The target is A-type ATP synthase subunit F from the DPANN group.

Target sequence: MYNIATFGSDKFTLGFNLCGIKESFVVSGRDEANKTAKELLSNKEIGLVIIEAEVFNNLKADIKDKTLTTVSPIFVVLKEKDQKDDSLRLMIKKAIGIDLLNEEEKER

Starting minibinder: SYREELEELASILKNSKNIPKKERKSLMKTVFKMAEKVISEAKEEENEEVIEEGKEVISLLQDALNAIMSQ

Every structure and effect on binding described here is a prediction model's presumably reasonable guess, not a measurement.

## Step 1: L9I+K55R

With L9I+K55R, the design is about as good a predicted binder as the start, which remains the current lead. Binder position 9, in helix 1, trades target Ile96 for Ile92, one greasy neighbor for another. In helix 3, Arg55 keeps lysine's contact with target Cys19 and adds a hydrogen bond to the Leu18 backbone, with no net benefit for the pair.

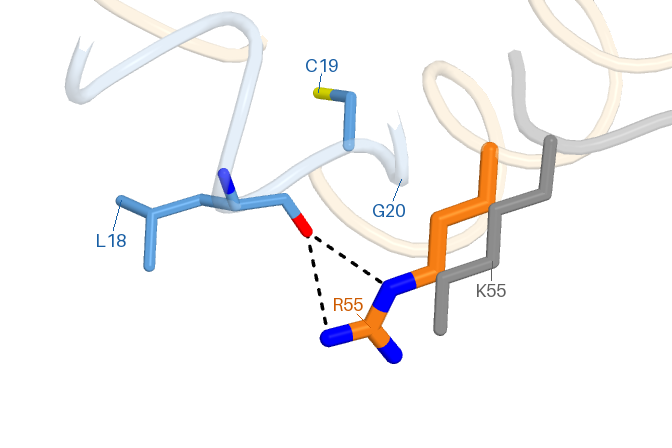
K55R beside target Leu18, Cys19 and Gly20, with the old side chain gray, the new one orange and the target's residues blue. Throughout, dashed lines are the polar contacts of just the one model drawn; the text follows the consensus of the predictions, so the two can differ.

## Step 2: L9S+K37L+L61Y

L9S+K37L+L61Y gives a poorer predicted binder. The binder's small, polar Ser9 loses target Ile96, and Tyr61 loses leucine's hold on target Ile4 and Leu48. In helix 2, Leu37 rests against target Gln83 and Arg89 but cannot form lysine's salt bridge to Asp85. Any of these losses could be responsible.

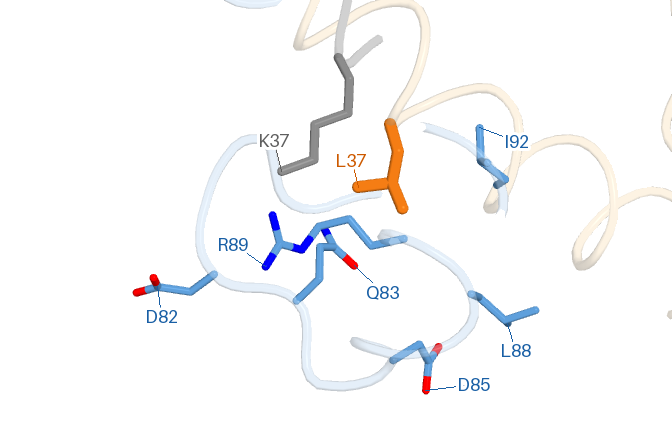
K37L with target Gln83, Asp85, Leu88 and Arg89.

## Step 3: M34I+Q62F

The predicted binder is far poorer after M34I+Q62F, with no reliable placement on the target. In the current lead, Met34 lies against target Ile92, while Gln62 touches target Ile4 and hydrogen-bonds to the Tyr2 backbone. Phenylalanine's side chain cannot make that bond, and branched isoleucine may fit less easily than flexible methionine.

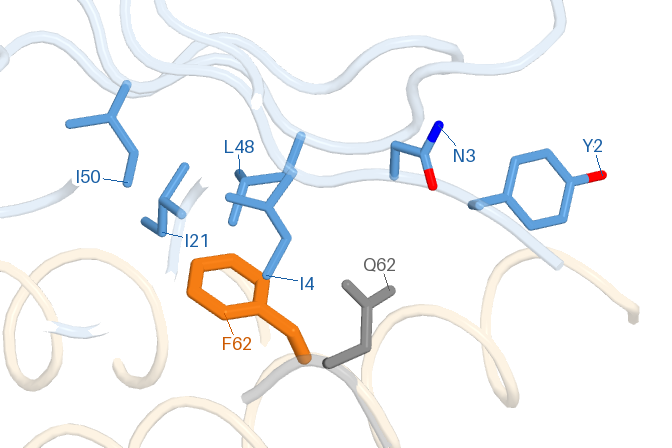
Q62F laid onto the earlier pose, near target Tyr2, Asn3 and Ile4.

## Step 4: G54A+L61K

G54A+L61K makes a much poorer predicted binder, and the model settles on no convincing complex. Binder Gly54 only grazes target Cys19, whereas Leu61 sits against the hydrophobic Ile4 and Leu48. Putting a charge there is the likelier problem, though the added methyl at 54 may contribute.

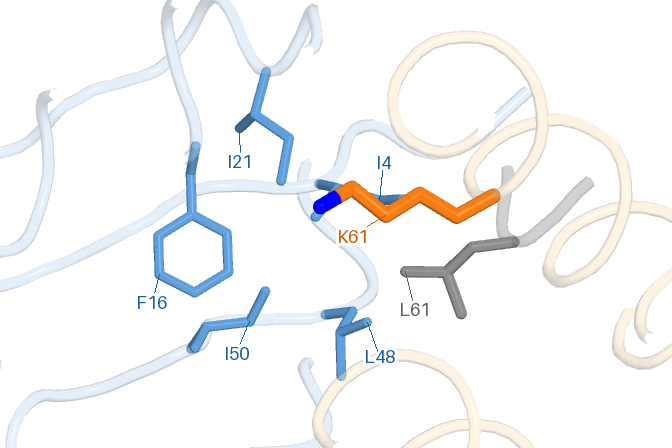
L61K laid onto the earlier pose, among target Ile4, Leu48 and Ile50.

## Step 5: I12L+K43P

I12L+K43P yields a better predicted binder and becomes the current lead. Late in helix 2, Lys43 touched only target Gly15; proline's compact ring meets Gly15, Phe16 and Cys19. That nonpolar fit may be the gain, since Leu12 loses isoleucine's contact with target Ile96 and several other contacts fade, but neither replacement is tested alone.

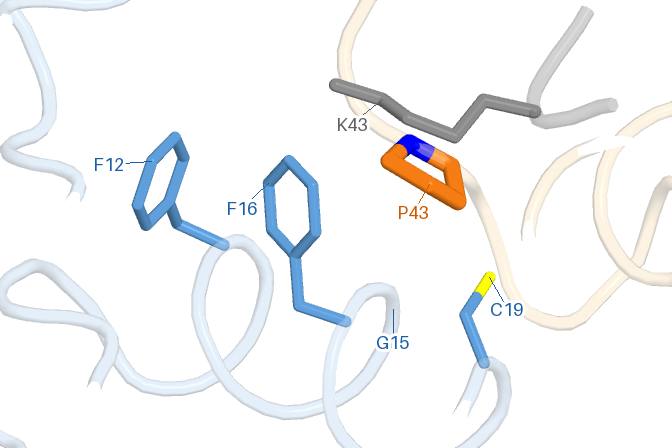
K43P against target Gly15, Phe16 and Cys19.

## Step 6: E5D+L12E+K37H

E5D+L12E+K37H leaves the design neither a better nor a poorer predicted binder, so the current lead stays. Binder Asp5 just brushes target Arg89, and position 12 has no lasting contact before or after. His37 reaches target Leu88, while Lys37 now only skims Gln83, having already lost its salt bridge. These positions appear to bear little load.

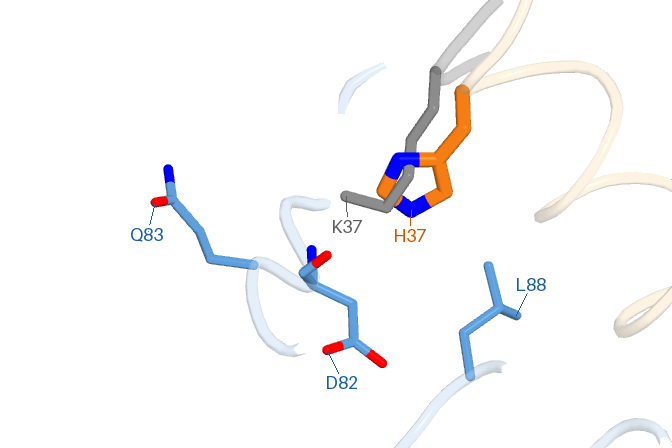
K37H near target Asp82, Gln83 and Leu88.

## Step 7: I39V+E41R+L65I

A poorer predicted binder comes from I39V+E41R+L65I, and the pose moves. Binder Leu65 spanned target Tyr2, Gly47 and Leu48; isoleucine, branching closer to the backbone, keeps only Leu48. Val39 adds target Gly15 and Cys19 to Phe16, and Arg41 drops a faint touch on target Lys79. The thinner packing at 65 is a plausible cause.

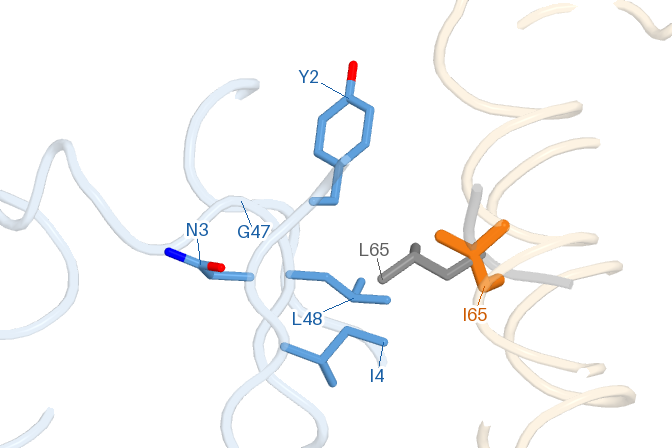
L65I beside target Tyr2, Gly47 and Leu48.

## Step 8: K21F+T30L

K21F+T30L produces a far poorer predicted binder. Neither helix 2 position had a stable contact, and now Phe21 finds target Val71 and Leu30 finds Met91. But the binder shifts, pulling its Met28 off target Ile74 and its Phe32 off Val76. The new hydrophobic contacts seem to come at the expense of established ones.

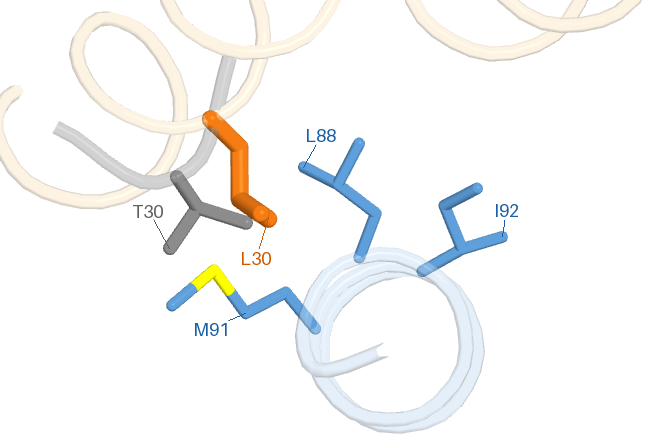
T30L near target Leu88, Met91 and Ile92.

## Step 9: E36A+N66H

After E36A+N66H, the design is a much poorer predicted binder with no dependable pose. Both original residues hydrogen-bond to the target's backbone: Glu36 to Lys79 while lying on Leu78, and Asn66 to Tyr2 while touching Met1. Alanine cannot supply such a bond, and histidine may have the wrong geometry.

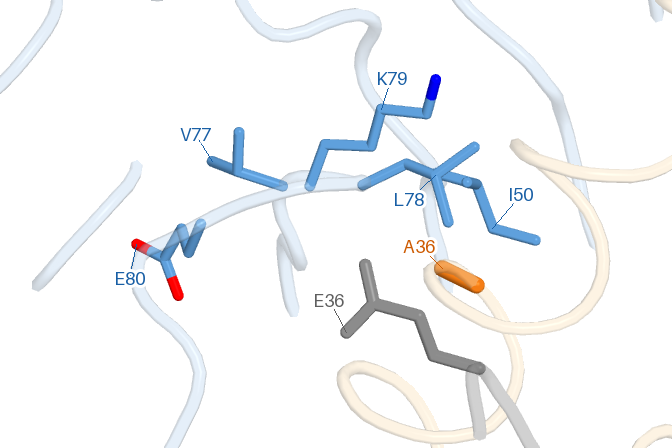
E36A laid onto the earlier pose, near target Leu78 and Lys79.

## Step 10: T30L+K37E+S70N

T30L+K37E+S70N is a better predicted binder and takes over as the current lead. Leu30 covers target Met91 and Ile92, a greasy patch that threonine left unused. Glu37 leans on target Leu88, Asn70 lightly meets target Met1 and Tyr2, and binder Ala42 gains Phe16. The credit is shared, but T30L's presence here suggests that K21F was the trouble in step 8.

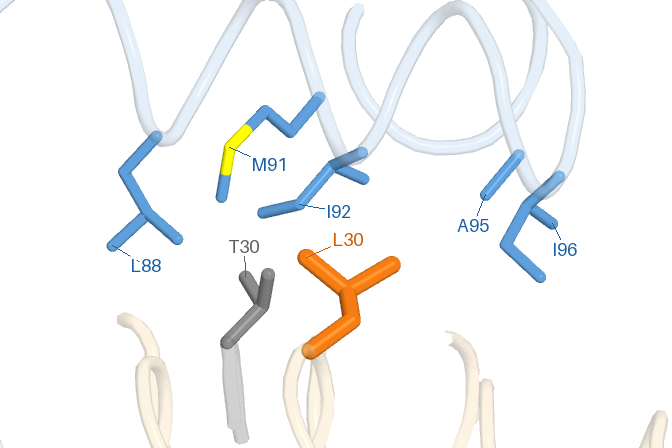
T30L against target Met91 and Ile92, with Leu88, Ala95 and Ile96 nearby.

## Step 11: E8F+K25S+A42G

With E8F+K25S+A42G comes a far poorer predicted binder. The binder's long Lys25 hydrogen-bonded to the backbone of target Leu68, Thr69 and Thr70; serine keeps only the contact with Ile74. Gly42 loses alanine's packing on target Phe12 and Phe16 and may loosen the helix, while Phe8 finds no partner. Binder Lys29 picks up a bond to target Leu68, apparently too little to compensate.

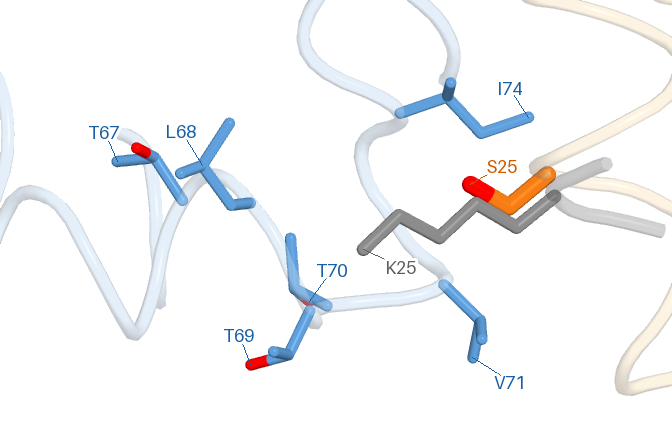
K25S beside target Leu68, Thr69, Thr70 and Ile74.

## Step 12: S16K+P43A

S16K+P43A gives a better predicted binder, the new current lead. Binder loop position 16 has no lasting contact either way. Ala43 keeps target Gly15 and Phe16 and gives up Cys19, which binder Ile58 regains. Binder Ser40 and Met69 pick up target Leu78 and Ser72, while a few other contacts lapse. Alanine may offer proline's compactness with less helix strain, though the pair is not separated.

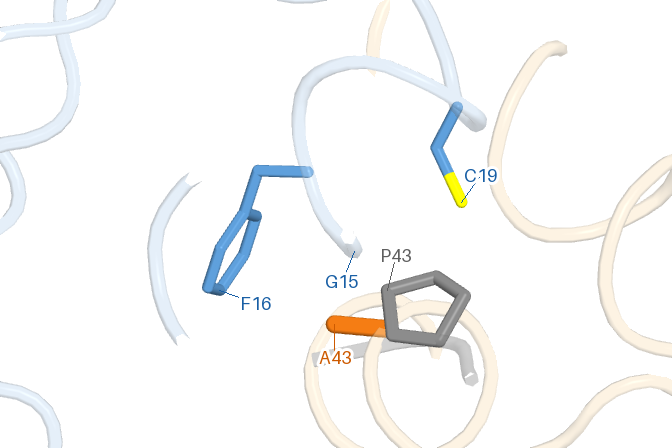
P43A near target Gly15, Phe16 and Cys19.

## Step 13: L12V+L30F+K55Y

The design becomes a poorer predicted binder with L12V+L30F+K55Y. Binder Leu12 now reaches target Ile96 in the current lead, but the shorter valine does not, and Leu9 lets go too. Phe30 abandons target Met91 and Ile92 and only grazes Leu88, suggesting that a rigid ring fits worse than leucine. Tyr55 keeps target Cys19 and adds Gly20 without rescuing the design.

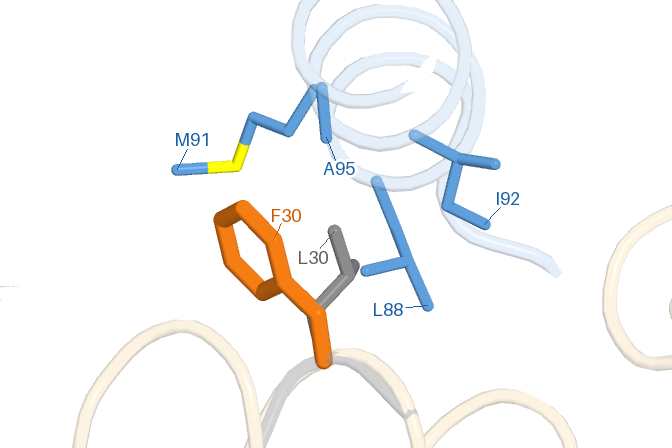
L30F among target Leu88, Met91 and Ile92.

## Step 14: K21F+S26I+K33Q

K21F+S26I+K33Q results in a much poorer predicted binder. Phe21 grips target Val71 and Ile74, Gln33 settles on target Leu78 and Leu88, and Ile26 stays unengaged. The pose shifts, costing binder Lys25 and Glu36 their bonds to target Thr70 and Lys79, and Phe32 its contact with Val76. This echoes step 8 and strengthens the suspicion that Phe21 draws the binder out of position.

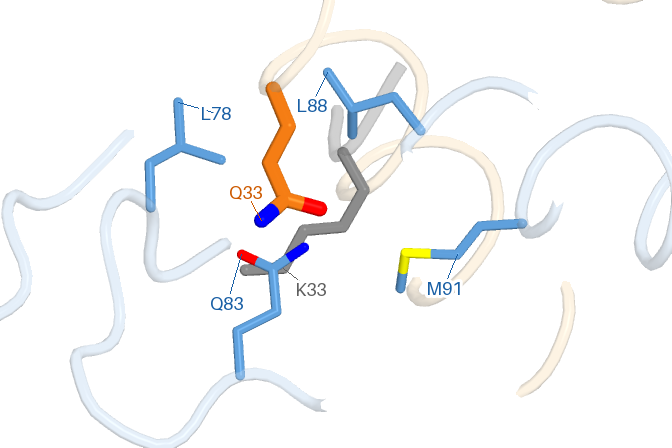
K33Q near target Leu78, Gln83 and Leu88.

## Step 15: E36L+M69I

E36L+M69I is a far poorer predicted binder. Leu36 contacts target Phe16, Ile50 and Leu78 but forfeits glutamate's bond to the Lys79 backbone, and Ile69 keeps target Tyr2 but loses Ser72. The binder moves, taking its Met28 off target Leu48 and its Phe32 off Ile50. Together with step 9, this suggests that the polar anchor at 36 matters more than extra grease.

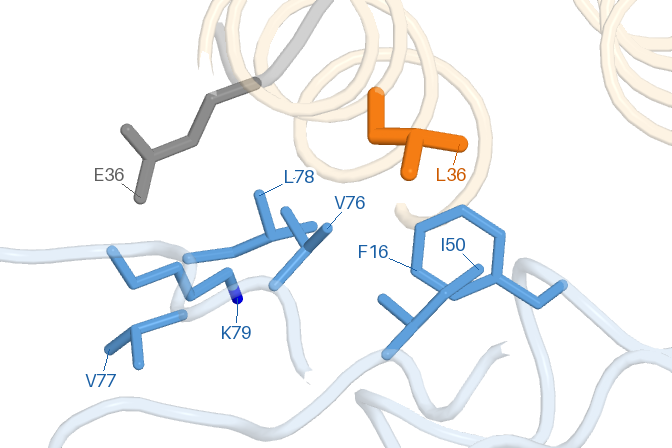
E36L among target Phe16, Ile50, Leu78 and Lys79.

## Step 16: M28L+M34K

M28L+M34K leaves a much poorer predicted binder. Binder Met28 bridged target Leu48 and Ile74, but leucine reaches only Ile74. Charged Lys34 loses methionine's contact with target Ile92, and binder Leu9 slips off Ile96. Methionine's long, flexible, nonpolar chain probably suits both sites, although their effects cannot be separated.

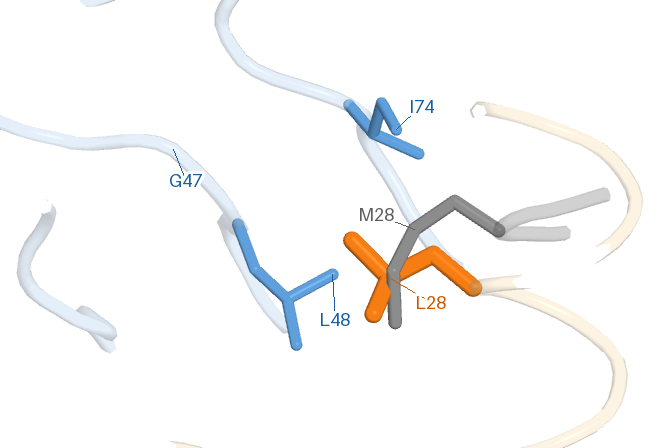
M28L beside target Gly47, Leu48 and Ile74.

## What this target wants

The best design is the one from step 12, a far better predicted binder than the start, with a confidently modelled interface. It carries I12L+S16K+T30L+K37E+K43A+S70N.

Final sequence: SYREELEELASLLKNKKNIPKKERKSLMKLVFKMAEEVISEAAEEENEEVIEEGKEVISLLQDALNAIMNQ

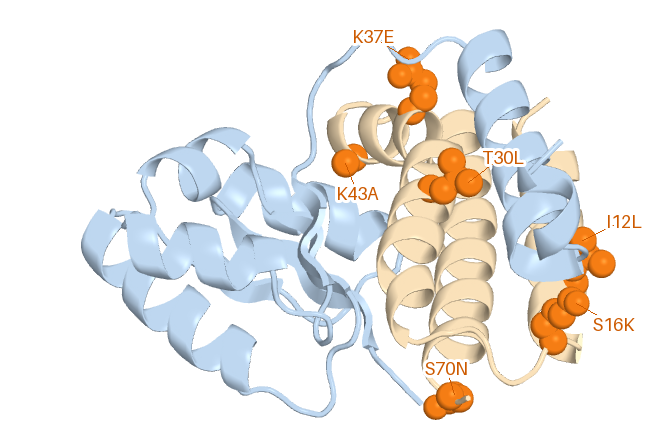
The final complex, with the target pale blue, the binder pale orange and side chains that differ from the start as orange spheres.

Since replacements always come in groups, preferences at single positions are inferences. The predictions favor a broad hydrophobic face on helices 2 and 3. Binder Met28, Phe32, Leu61 and Leu65 cover the target's strand residues Ile4, Leu48, Ile50, Ile74 and Val76. Binder Leu30 and Met34, helped by Leu9 and Leu12, meet target Met91, Ile92 and Ile96. Near target Gly15 and Phe16, a compact nonpolar residue such as alanine is favored at binder position 43.

They also favor polar side chains that reach the target's backbone: binder Lys25 to Leu68 and Thr70, Glu36 to Lys79, and Gln62 and Asn66 to Tyr2. Every variant that replaces one of these is a far poorer predicted binder. Binder position 37 is more forgiving, and its original salt bridge appears dispensable.

The changes to avoid, by these predictions, are charges at binder positions 34 and 61, aromatic rings at 21, 30 and 61, and even look-alike hydrophobic swaps at 28, 34 and 65. Added contacts tend to be a poor trade when they displace the existing anchors.